The target is an AlpA family transcriptional regulator from Desulfovibrionaceae.

Target sequence: MPTKKSNDSSGADLKILHQTLPPIIARKDVQLYLGGLISSGYLANLDSQGRGPKSIKSGRRVAYLRGDLITWLESWLQG

Starting nanobody, numbered sequentially along the chain: QVQLVESGGGLVQAGGTLKLSCAASGSSSKFLLMAWYRQAPGKQRELVASIIFGKYIYYADSVKGRFTISKDNAENTLYLRMNSLKPEDTAVYYCKASARYGYGAEIYWGQGTQVTVSS

Computed backbone of the complex, before any changes:
């Protein structure tokens, strides 16, 4: 038998973010939207380790689509 | 490490009020997410309410308008004030927290507190 200790499948934990985040979030601004708890430097470090959110690059800037950031947050916050 | 201890459960009549507490001990870690879950016998554990990044609050539809989640950062304690309780709210209530640990996050669960609402 199973197994998963987290069958609390609400997904609703982060649904509010779809309503509150802009469609594209520049990495430099991410800390503003995430309560000061995840900085742009932290995300850059995770990206260098292959563990960060899927990103898009536009010239010299890095950004995240809202959906990709939330998908990453869902996995990352659950451990 | 971090331990979460729930308290404040008990037996209450329908229409009553309870306030649950979840004290975090063993660390003063900042939490990325704190939440209340509940599990009734024979059912899956379900999210009741959460605070995300200290600012985004979610409530399950079944408790909106009746329950209020809050956090006291000085006491590092999460609360759930439950008004207008119904027999359907009967469950073990669990505290959950997610905290940053290095380049990842770590999840903590409490052992739960029983809430029983009689008709």
């Amino acid at each position: 038998m199973p197994t998963k200790k987290s069958n609390d499948s609400s997904g609703a934990d982060l649904k509010i973010l779809h309503q509150t985040l802009p469609p594209i979030i520049a990495r430099k601004d991410v800390q503003l939207y995430l309560g000061g708890l995840i900085s742009s430097g932290y995300l850059a470090n995770l990206d260098s380790q292959g563990r960060g959110p899927k990103s898009i690059k536009s010239g010299r800037r890095v950004a995240y689509l809202r959906g990709d950031l939330i998908t990453w947050l869902e996995s990352w916050l659950q451990g | 490490q971090v331990q979460l201890v729930e308290s404040g459960g008990g037996l209450v009549q329908a229409g009553g009020t309870l306030k649950l507490s979840c004290a975090a001990s063993g660390s003063s870690s900042k939490f990325l997410l704190m939440a209340w879950y509940r599990q009734a016998p024979g059912k899956q554990r379900e999210l009741v309410a959460s605070i995300i990044f200290g600012k985004y609050i979610y409530y399950a539809d079944s408790v909106k308008g009746r329950f209020t989640i809050s956090k006291d950062n000085a006491e590092n304690t999460l609360y759930l004030r439950m008004n207008s309780l119904k027999p359907e709210d009967t469950a073990v209530y669990y505290c959950k927290a997610s905290a940053r640990y290095g380049y990842g996050a770590e999840i903590y669960w409490g052992q739960g507190t029983q809430v029983t609402v009689s008709s």

All the structures and binding effects here are predicted by computer, and none is measured at the bench.

Step 1 makes the swaps I52F, K96L, G102L and G104D. The binder's Ile52 rests against target Leu14, Lys96 forms a salt bridge with target Asp13, and both CDR3 glycines hydrogen-bond through their backbones to target Tyr42. The predicted call: far worse. No reliable pose emerges. Losing the charge pair or crowding the loop could be responsible, but the swaps can't be separated.

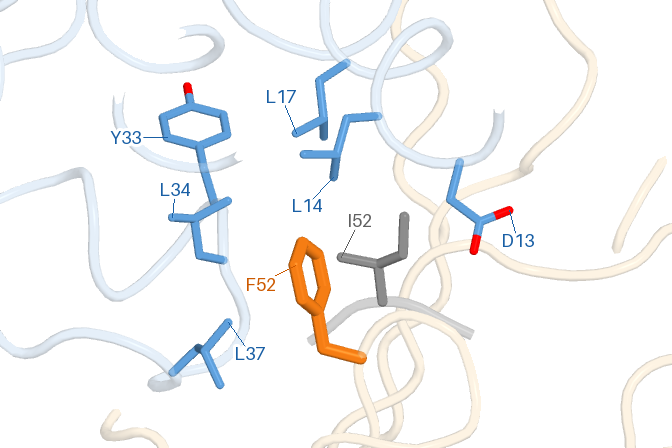
I52F near target Asp13, Leu14 and Leu17, with the old side chain gray, the new one orange and target residues blue. Here and below, any dashes link polar atoms that lie close in one sampled model; the text goes by what most predictions agree on, which may be fewer bonds.

Step 2 is E106R, at a CDR3 glutamate with no stable target contact. This probably makes no real difference to predicted binding. The arginine finds no partner either, which may be why reversing the charge matters so little. Binder Tyr103 loses its packing on target Asn45 and its backbone bond to Arg51, without apparent cost.

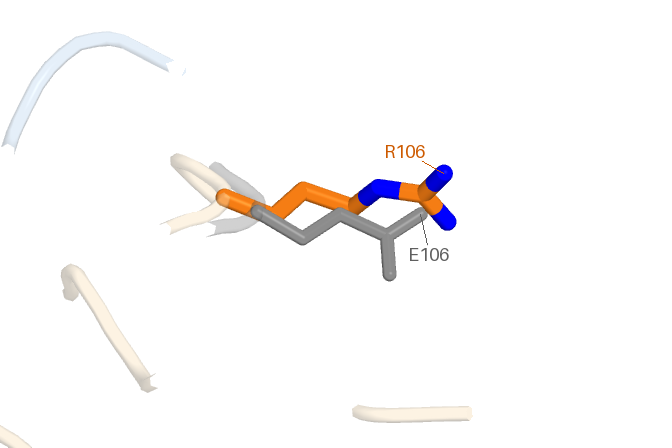
E106R, with no target residue close enough to draw.

Step 3 pairs G54N with I107P. Gly54 in CDR2 has no lasting contact, while Ile107 in CDR3 lies against target Leu77 and Gln78. The variant is predicted to bind less favorably than the working design, which is still the starting sequence. Its placement is uncertain, so the contacts offer no explanation.

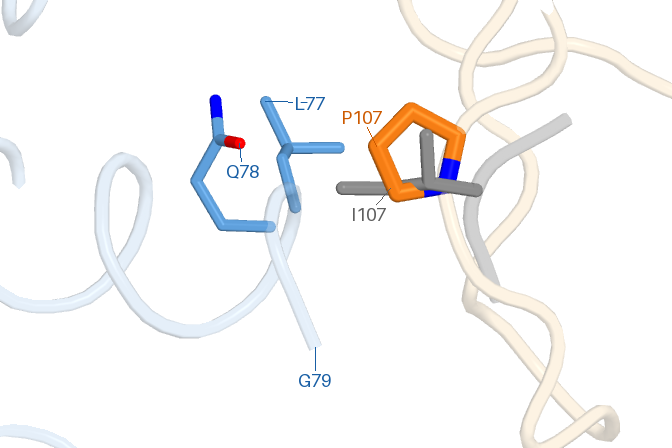
I107P beside target Leu77, Gln78 and Gly79.

Step 4 tries G104F, replacing a glycine whose backbone bonds to target Tyr42. The expected effect on binding is essentially nothing. The new ring leans on target Arg51 in place of that bond, so there seems to be room for a side chain here.

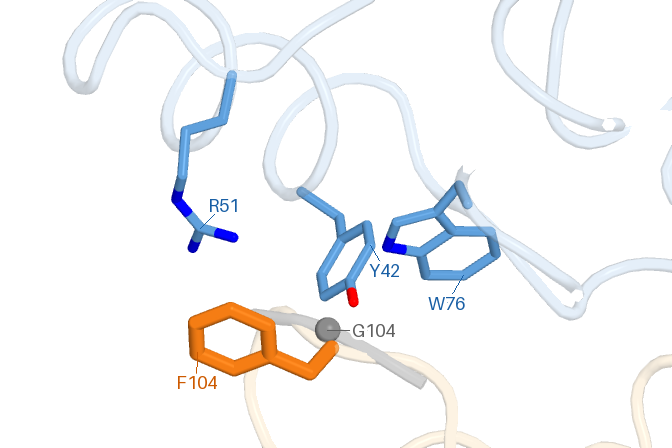
G104F with target Tyr42, Arg51 and Trp76.

Step 5 combines S98N, Y101E, G104N and E106R, all in CDR3. Ser98 hydrogen-bonds to the backbone of target Leu77, Gly104 has its bond to target Tyr42, and Tyr101 and Glu106 hold no steady contact. Against the working design, the prediction comes back better, and all four swaps carry forward.

Asn98 keeps the backbone bond and also packs against Leu77, while Asn104 hydrogen-bonds to target Arg51. Glu101 and Arg106 remain unengaged, and binder Arg100 slips off target Trp76. The asparagines are plausible contributors, since amides suit backbone groups and arginine, but neither is tested alone.

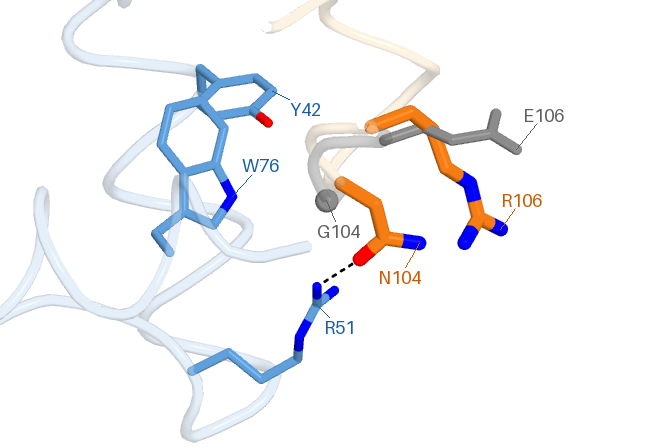
G104N and E106R, with target Tyr42, Arg51 and Trp76.

Step 6 makes L33N and Y56R. The binder's Leu33 now only grazes target Leu14. Tyr56 in CDR2 sits on target Leu17 and Thr20 and hydrogen-bonds to the backbone of target Tyr33. I'd flag this pair as predicted to be far looser than the working design. The model can't settle on a pose. A charged arginine may suit that largely nonpolar patch poorly, though L33N could share the blame.

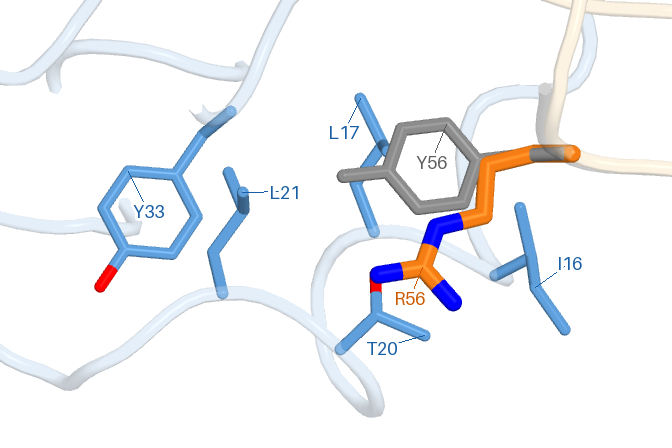
Y56R laid onto the earlier design's pose, near target Ile16, Leu17, Thr20 and Tyr33.

Step 7 is F53L with Y56W. Phe53 nestles among target Leu34, Leu37 and Leu73, and Tyr56 has the same packing and backbone bond as before. The computed call: far worse. There is no trustworthy pose, even though both replacements are hydrophobic. Shape may matter, since leucine fills less space than phenylalanine, and tryptophan is bulkier than tyrosine and lacks its hydroxyl.

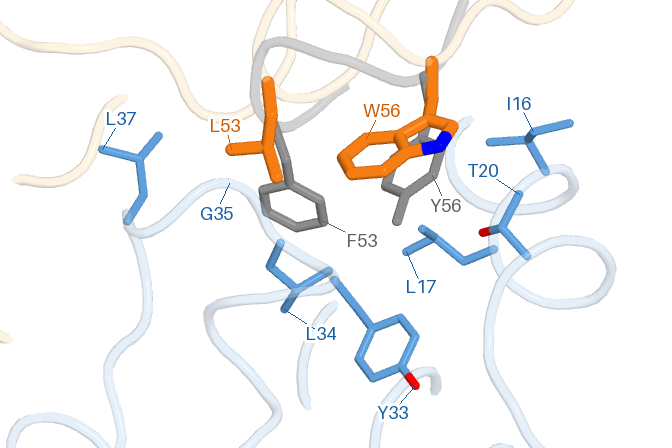
Y56W and F53L, with target Leu17, Thr20, Tyr33, Leu34 and Leu37.

Step 8 brings F53D, Y56L, N98R and Y103Q. Phe53 and Tyr56 occupy their CDR2 sites, and Asn98 holds target Leu77. Tyr103 lies against target Tyr42, Asn45 and Leu46, hydrogen-bonds to Asn45, and makes backbone bonds with Tyr42, Arg51 and Trp76. The set is expected to impair binding severely. No convincing complex forms. Stripping out well-seated rings and putting a carboxylate among leucines are both likely costs.

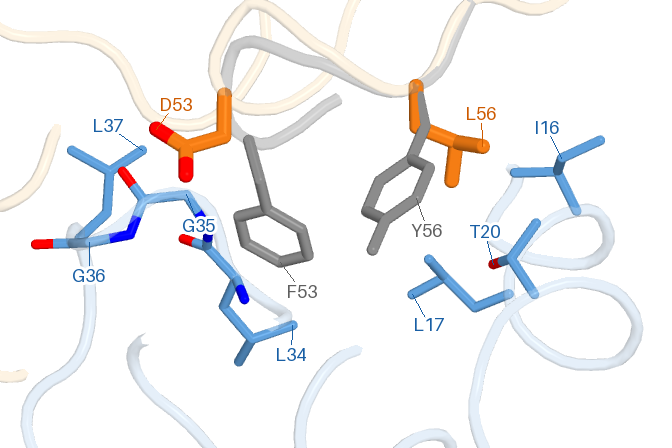
Y56L and F53D laid onto the earlier design's pose, near target Leu17, Thr20, Leu34 and Leu37.

Step 9 makes L32M, Y56R, Y58R and N98G. The binder's Leu32 in CDR1 touches target Leu37, Trp76 and Leu77. Tyr56 is on target Leu17, Thr20 and Tyr33, Asn98 is on target Leu77, and Tyr58 has no regular partner. In simulations, this variant is predicted to bind far less favorably than the working design and has no dependable pose. Losing Tyr56 is the common thread since step 6, which makes it a suspect, although it never changes alone.

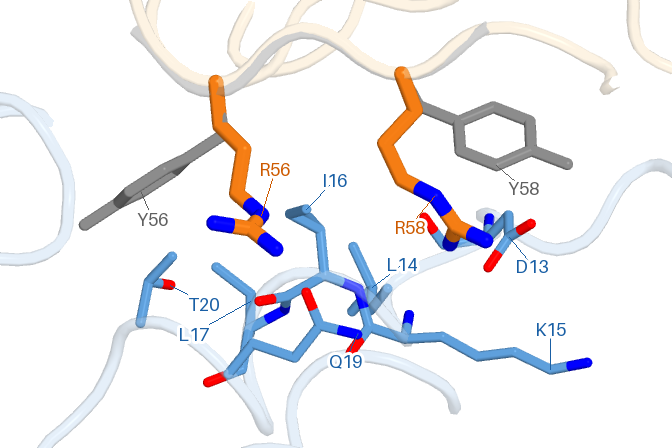
Y56R and Y58R laid onto the earlier design's pose, near target Asp13, Ile16, Leu17 and Thr20.

Step 10 is A99V, at a CDR3 alanine that makes no consistent target contact. Its predicted effect is to improve binding, so it joins the working design. Val99 doesn't engage the target either, but its neighbor Arg100 regains its packing on target Trp76. My inference is that the branched side chain helps hold the loop in a useful shape.

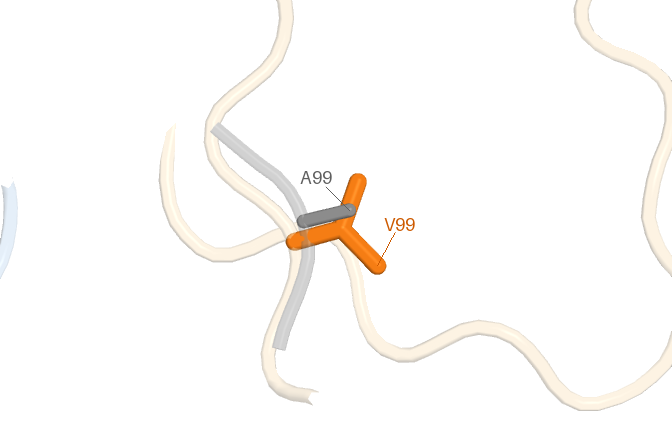
A99V, with no target residue near enough to show.

Step 11 tries I107P alone, with Ile107 now resting only on target Gln78. The modelled result is about equivalent to the working design, and the swap isn't kept. Proline preserves the Gln78 contact, binder Ala105 gains a backbone-to-backbone bond with target Gly79, and binder Ile52 picks up target Leu17. This position apparently accepts a compact ring, though the extra contacts bring no clear gain.

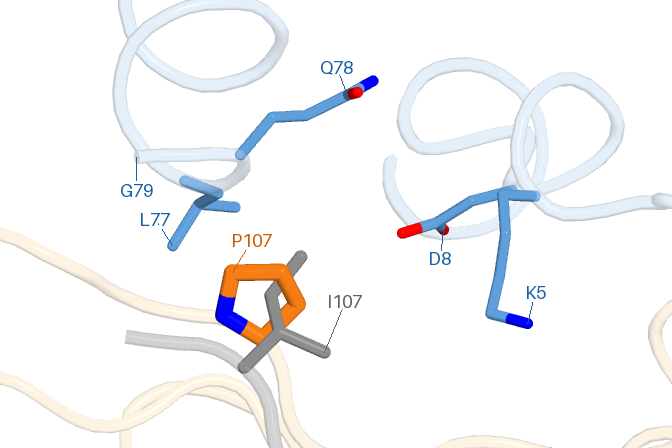
I107P near target Leu77, Gln78 and Gly79.

Step 12 pairs M34L with K55I. The binder's Met34 has no steady contact, and Lys55 in CDR2 hydrogen-bonds to the backbone of target Leu32. I'd flag this one as predicted to be tighter, and both swaps go into the working design.

Ile55 gives up the hydrogen bond and packs on target Gly35, while binder Tyr56 extends onto target Ile16. Binder Leu32 loses target Ile38, and binder Ile52 loses target Leu14. A glycine leaves backbone surface exposed for a nonpolar side chain to cover, which may favor isoleucine. The binder's new Leu34 stays off the target but could be helping from within the fold.

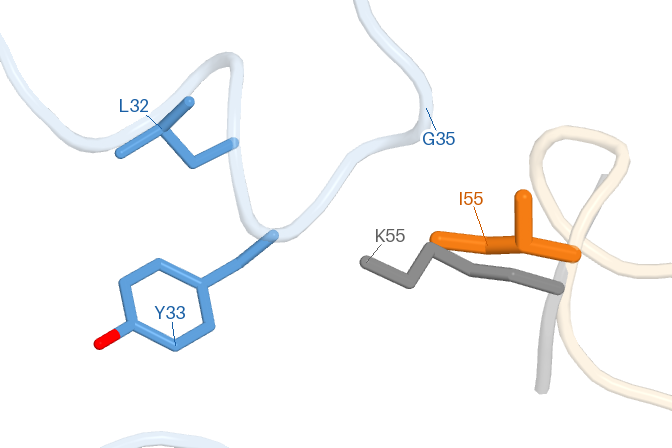
K55I with target Leu32, Tyr33 and Gly35.

Step 13 makes F31W and L33W in CDR1. Phe31 just brushes target Leu37, and the binder's Leu33 now sits against target Ala12 and Leu77. The predicted call: worse. Trp31 still only skims Leu37. Trp33 hydrogen-bonds to target Asp13 and packs on Asp13, Leu14 and Leu77, but leaves Ala12. The new contacts don't account for the decline, though the added bulk might.

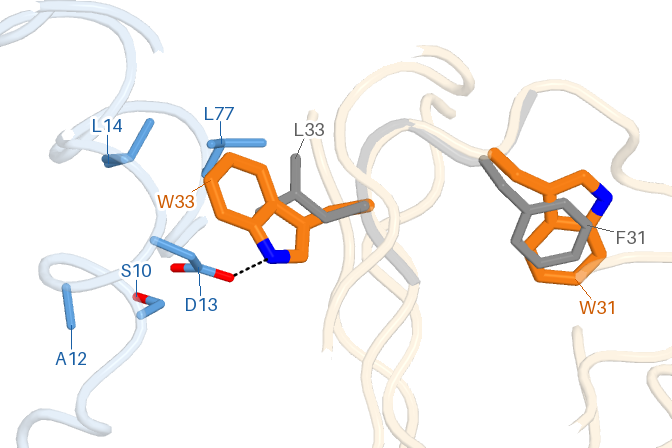
L33W and F31W, with target Ala12, Asp13, Leu14 and Leu77.

Step 14 returns to G54N with I107P. Gly54 now lightly touches target Leu37, and Ile107 is on target Gln78. This time the pair leaves predicted binding about where it is, and it isn't adopted. Asn54 grazes target Gly35 and Leu37, Pro107 keeps Gln78, and binder Ala105 again bonds to the backbone of target Gly79. The same pair fares worse in step 3, so its effect seems to depend on the surrounding sequence.

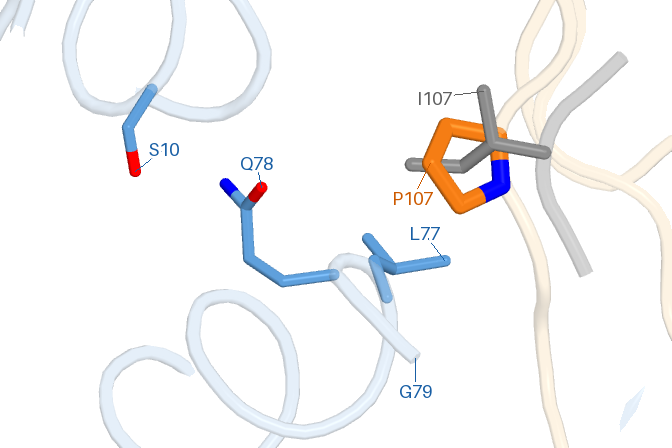
I107P alongside target Ser10, Leu77, Gln78 and Gly79.

Step 15 isolates L33W, replacing the leucine that contacts target Ala12 and Leu77. In simulations, the variant is predicted to bind less favorably than the working design. The tryptophan meets target Ser10, Leu14 and Leu77, again without Ala12. So this swap is enough to cause a predicted loss without F31W, perhaps because the large ring displaces the target's loop around Ala12.

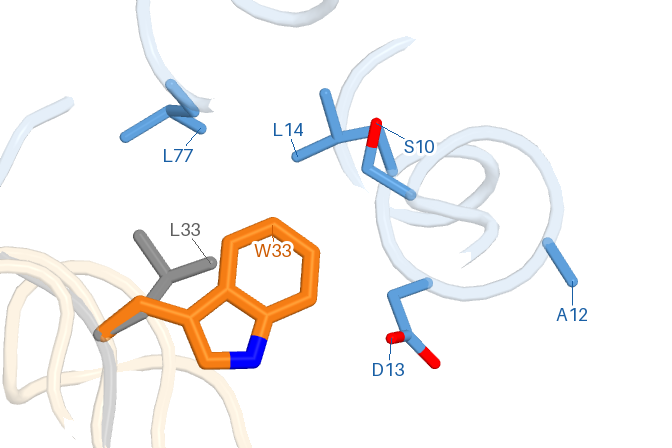
L33W among target Ser10, Ala12, Asp13, Leu14 and Leu77.

Step 16 combines K30M, I55Y, K96H and Y103V. Lys30 lies on target Leu37, Ile55 covers target Gly35, and Lys96 by now only skirts target Ser10 and Gly11. Tyr103 packs against target Tyr42, Asn45 and Leu46, with hydrogen bonds to Asn45, Arg51 and Trp76. The expected effect is to reduce binding sharply, and no credible pose remains. Valine can't match tyrosine's reach, making it my main suspect, but the other swaps may contribute.

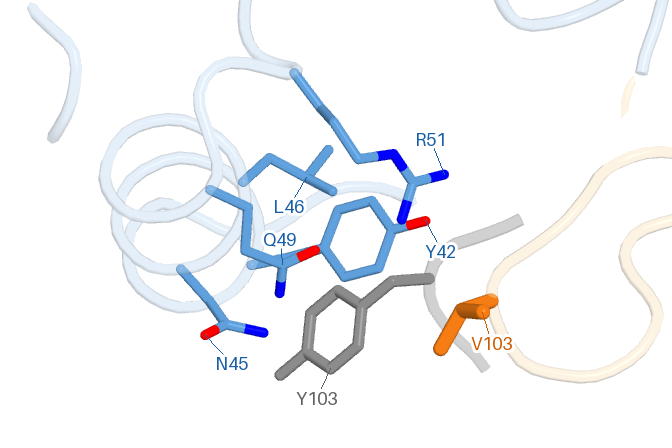
Y103V with target Tyr42, Asn45, Leu46, Gln49 and Arg51.

The best design is the one from step 12, carrying M34L, K55I, S98N, A99V, Y101E, G104N and E106R. It is predicted to bind far better than the start, and its modelled interface is confident.

Its sequence: QVQLVESGGGLVQAGGTLKLSCAASGSSSKFLLLAWYRQAPGKQRELVASIIFGIYIYYADSVKGRFTISKDNAENTLYLRMNSLKPEDTAVYYCKANVREGYNARIYWGQGTQVTVSS

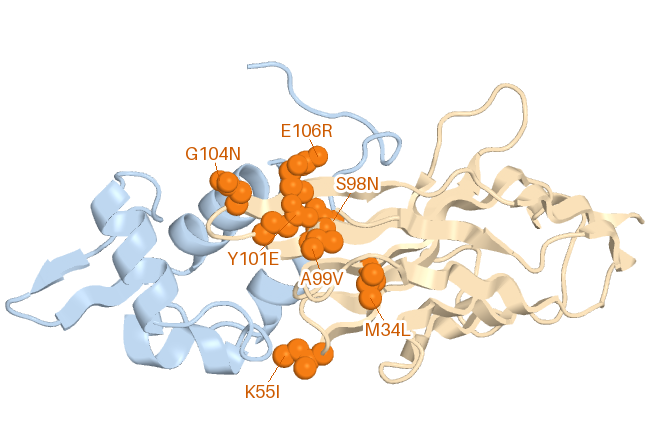
The whole final complex, with the target pale blue, the binder pale orange and the side chains that differ from the start as orange spheres.

The predictions favor a binder that covers this target's nonpolar patches with well-fitted side chains. In CDR2, that means Phe53 among target Leu34, Leu37 and Leu73, and Tyr56 across target Ile16, Leu17, Thr20 and Tyr33. Nonpolar Ile55 fits over target Gly35. In CDR1, the binder's Leu32 covers target Leu37, Trp76 and Leu77, and its Leu33 fits between target Ala12 and Leu77.

In CDR3, the favored arrangement has aromatic Tyr103 against target Tyr42, Asn45 and Leu46, and the long side chain of Arg100 along target Tyr42 and Trp76. Amides at binder positions 98 and 104 hydrogen-bond to the target's Leu77 backbone and Arg51, and branched Val99 seems to support the loop. Binder positions 104, 106 and 107 tolerate some variety.

The predictions argue against tryptophan at binder position 33, despite the contacts it makes. They also argue against replacing Phe53, Tyr56 or Tyr103: every variant that does so fares far worse, although each carries other swaps too.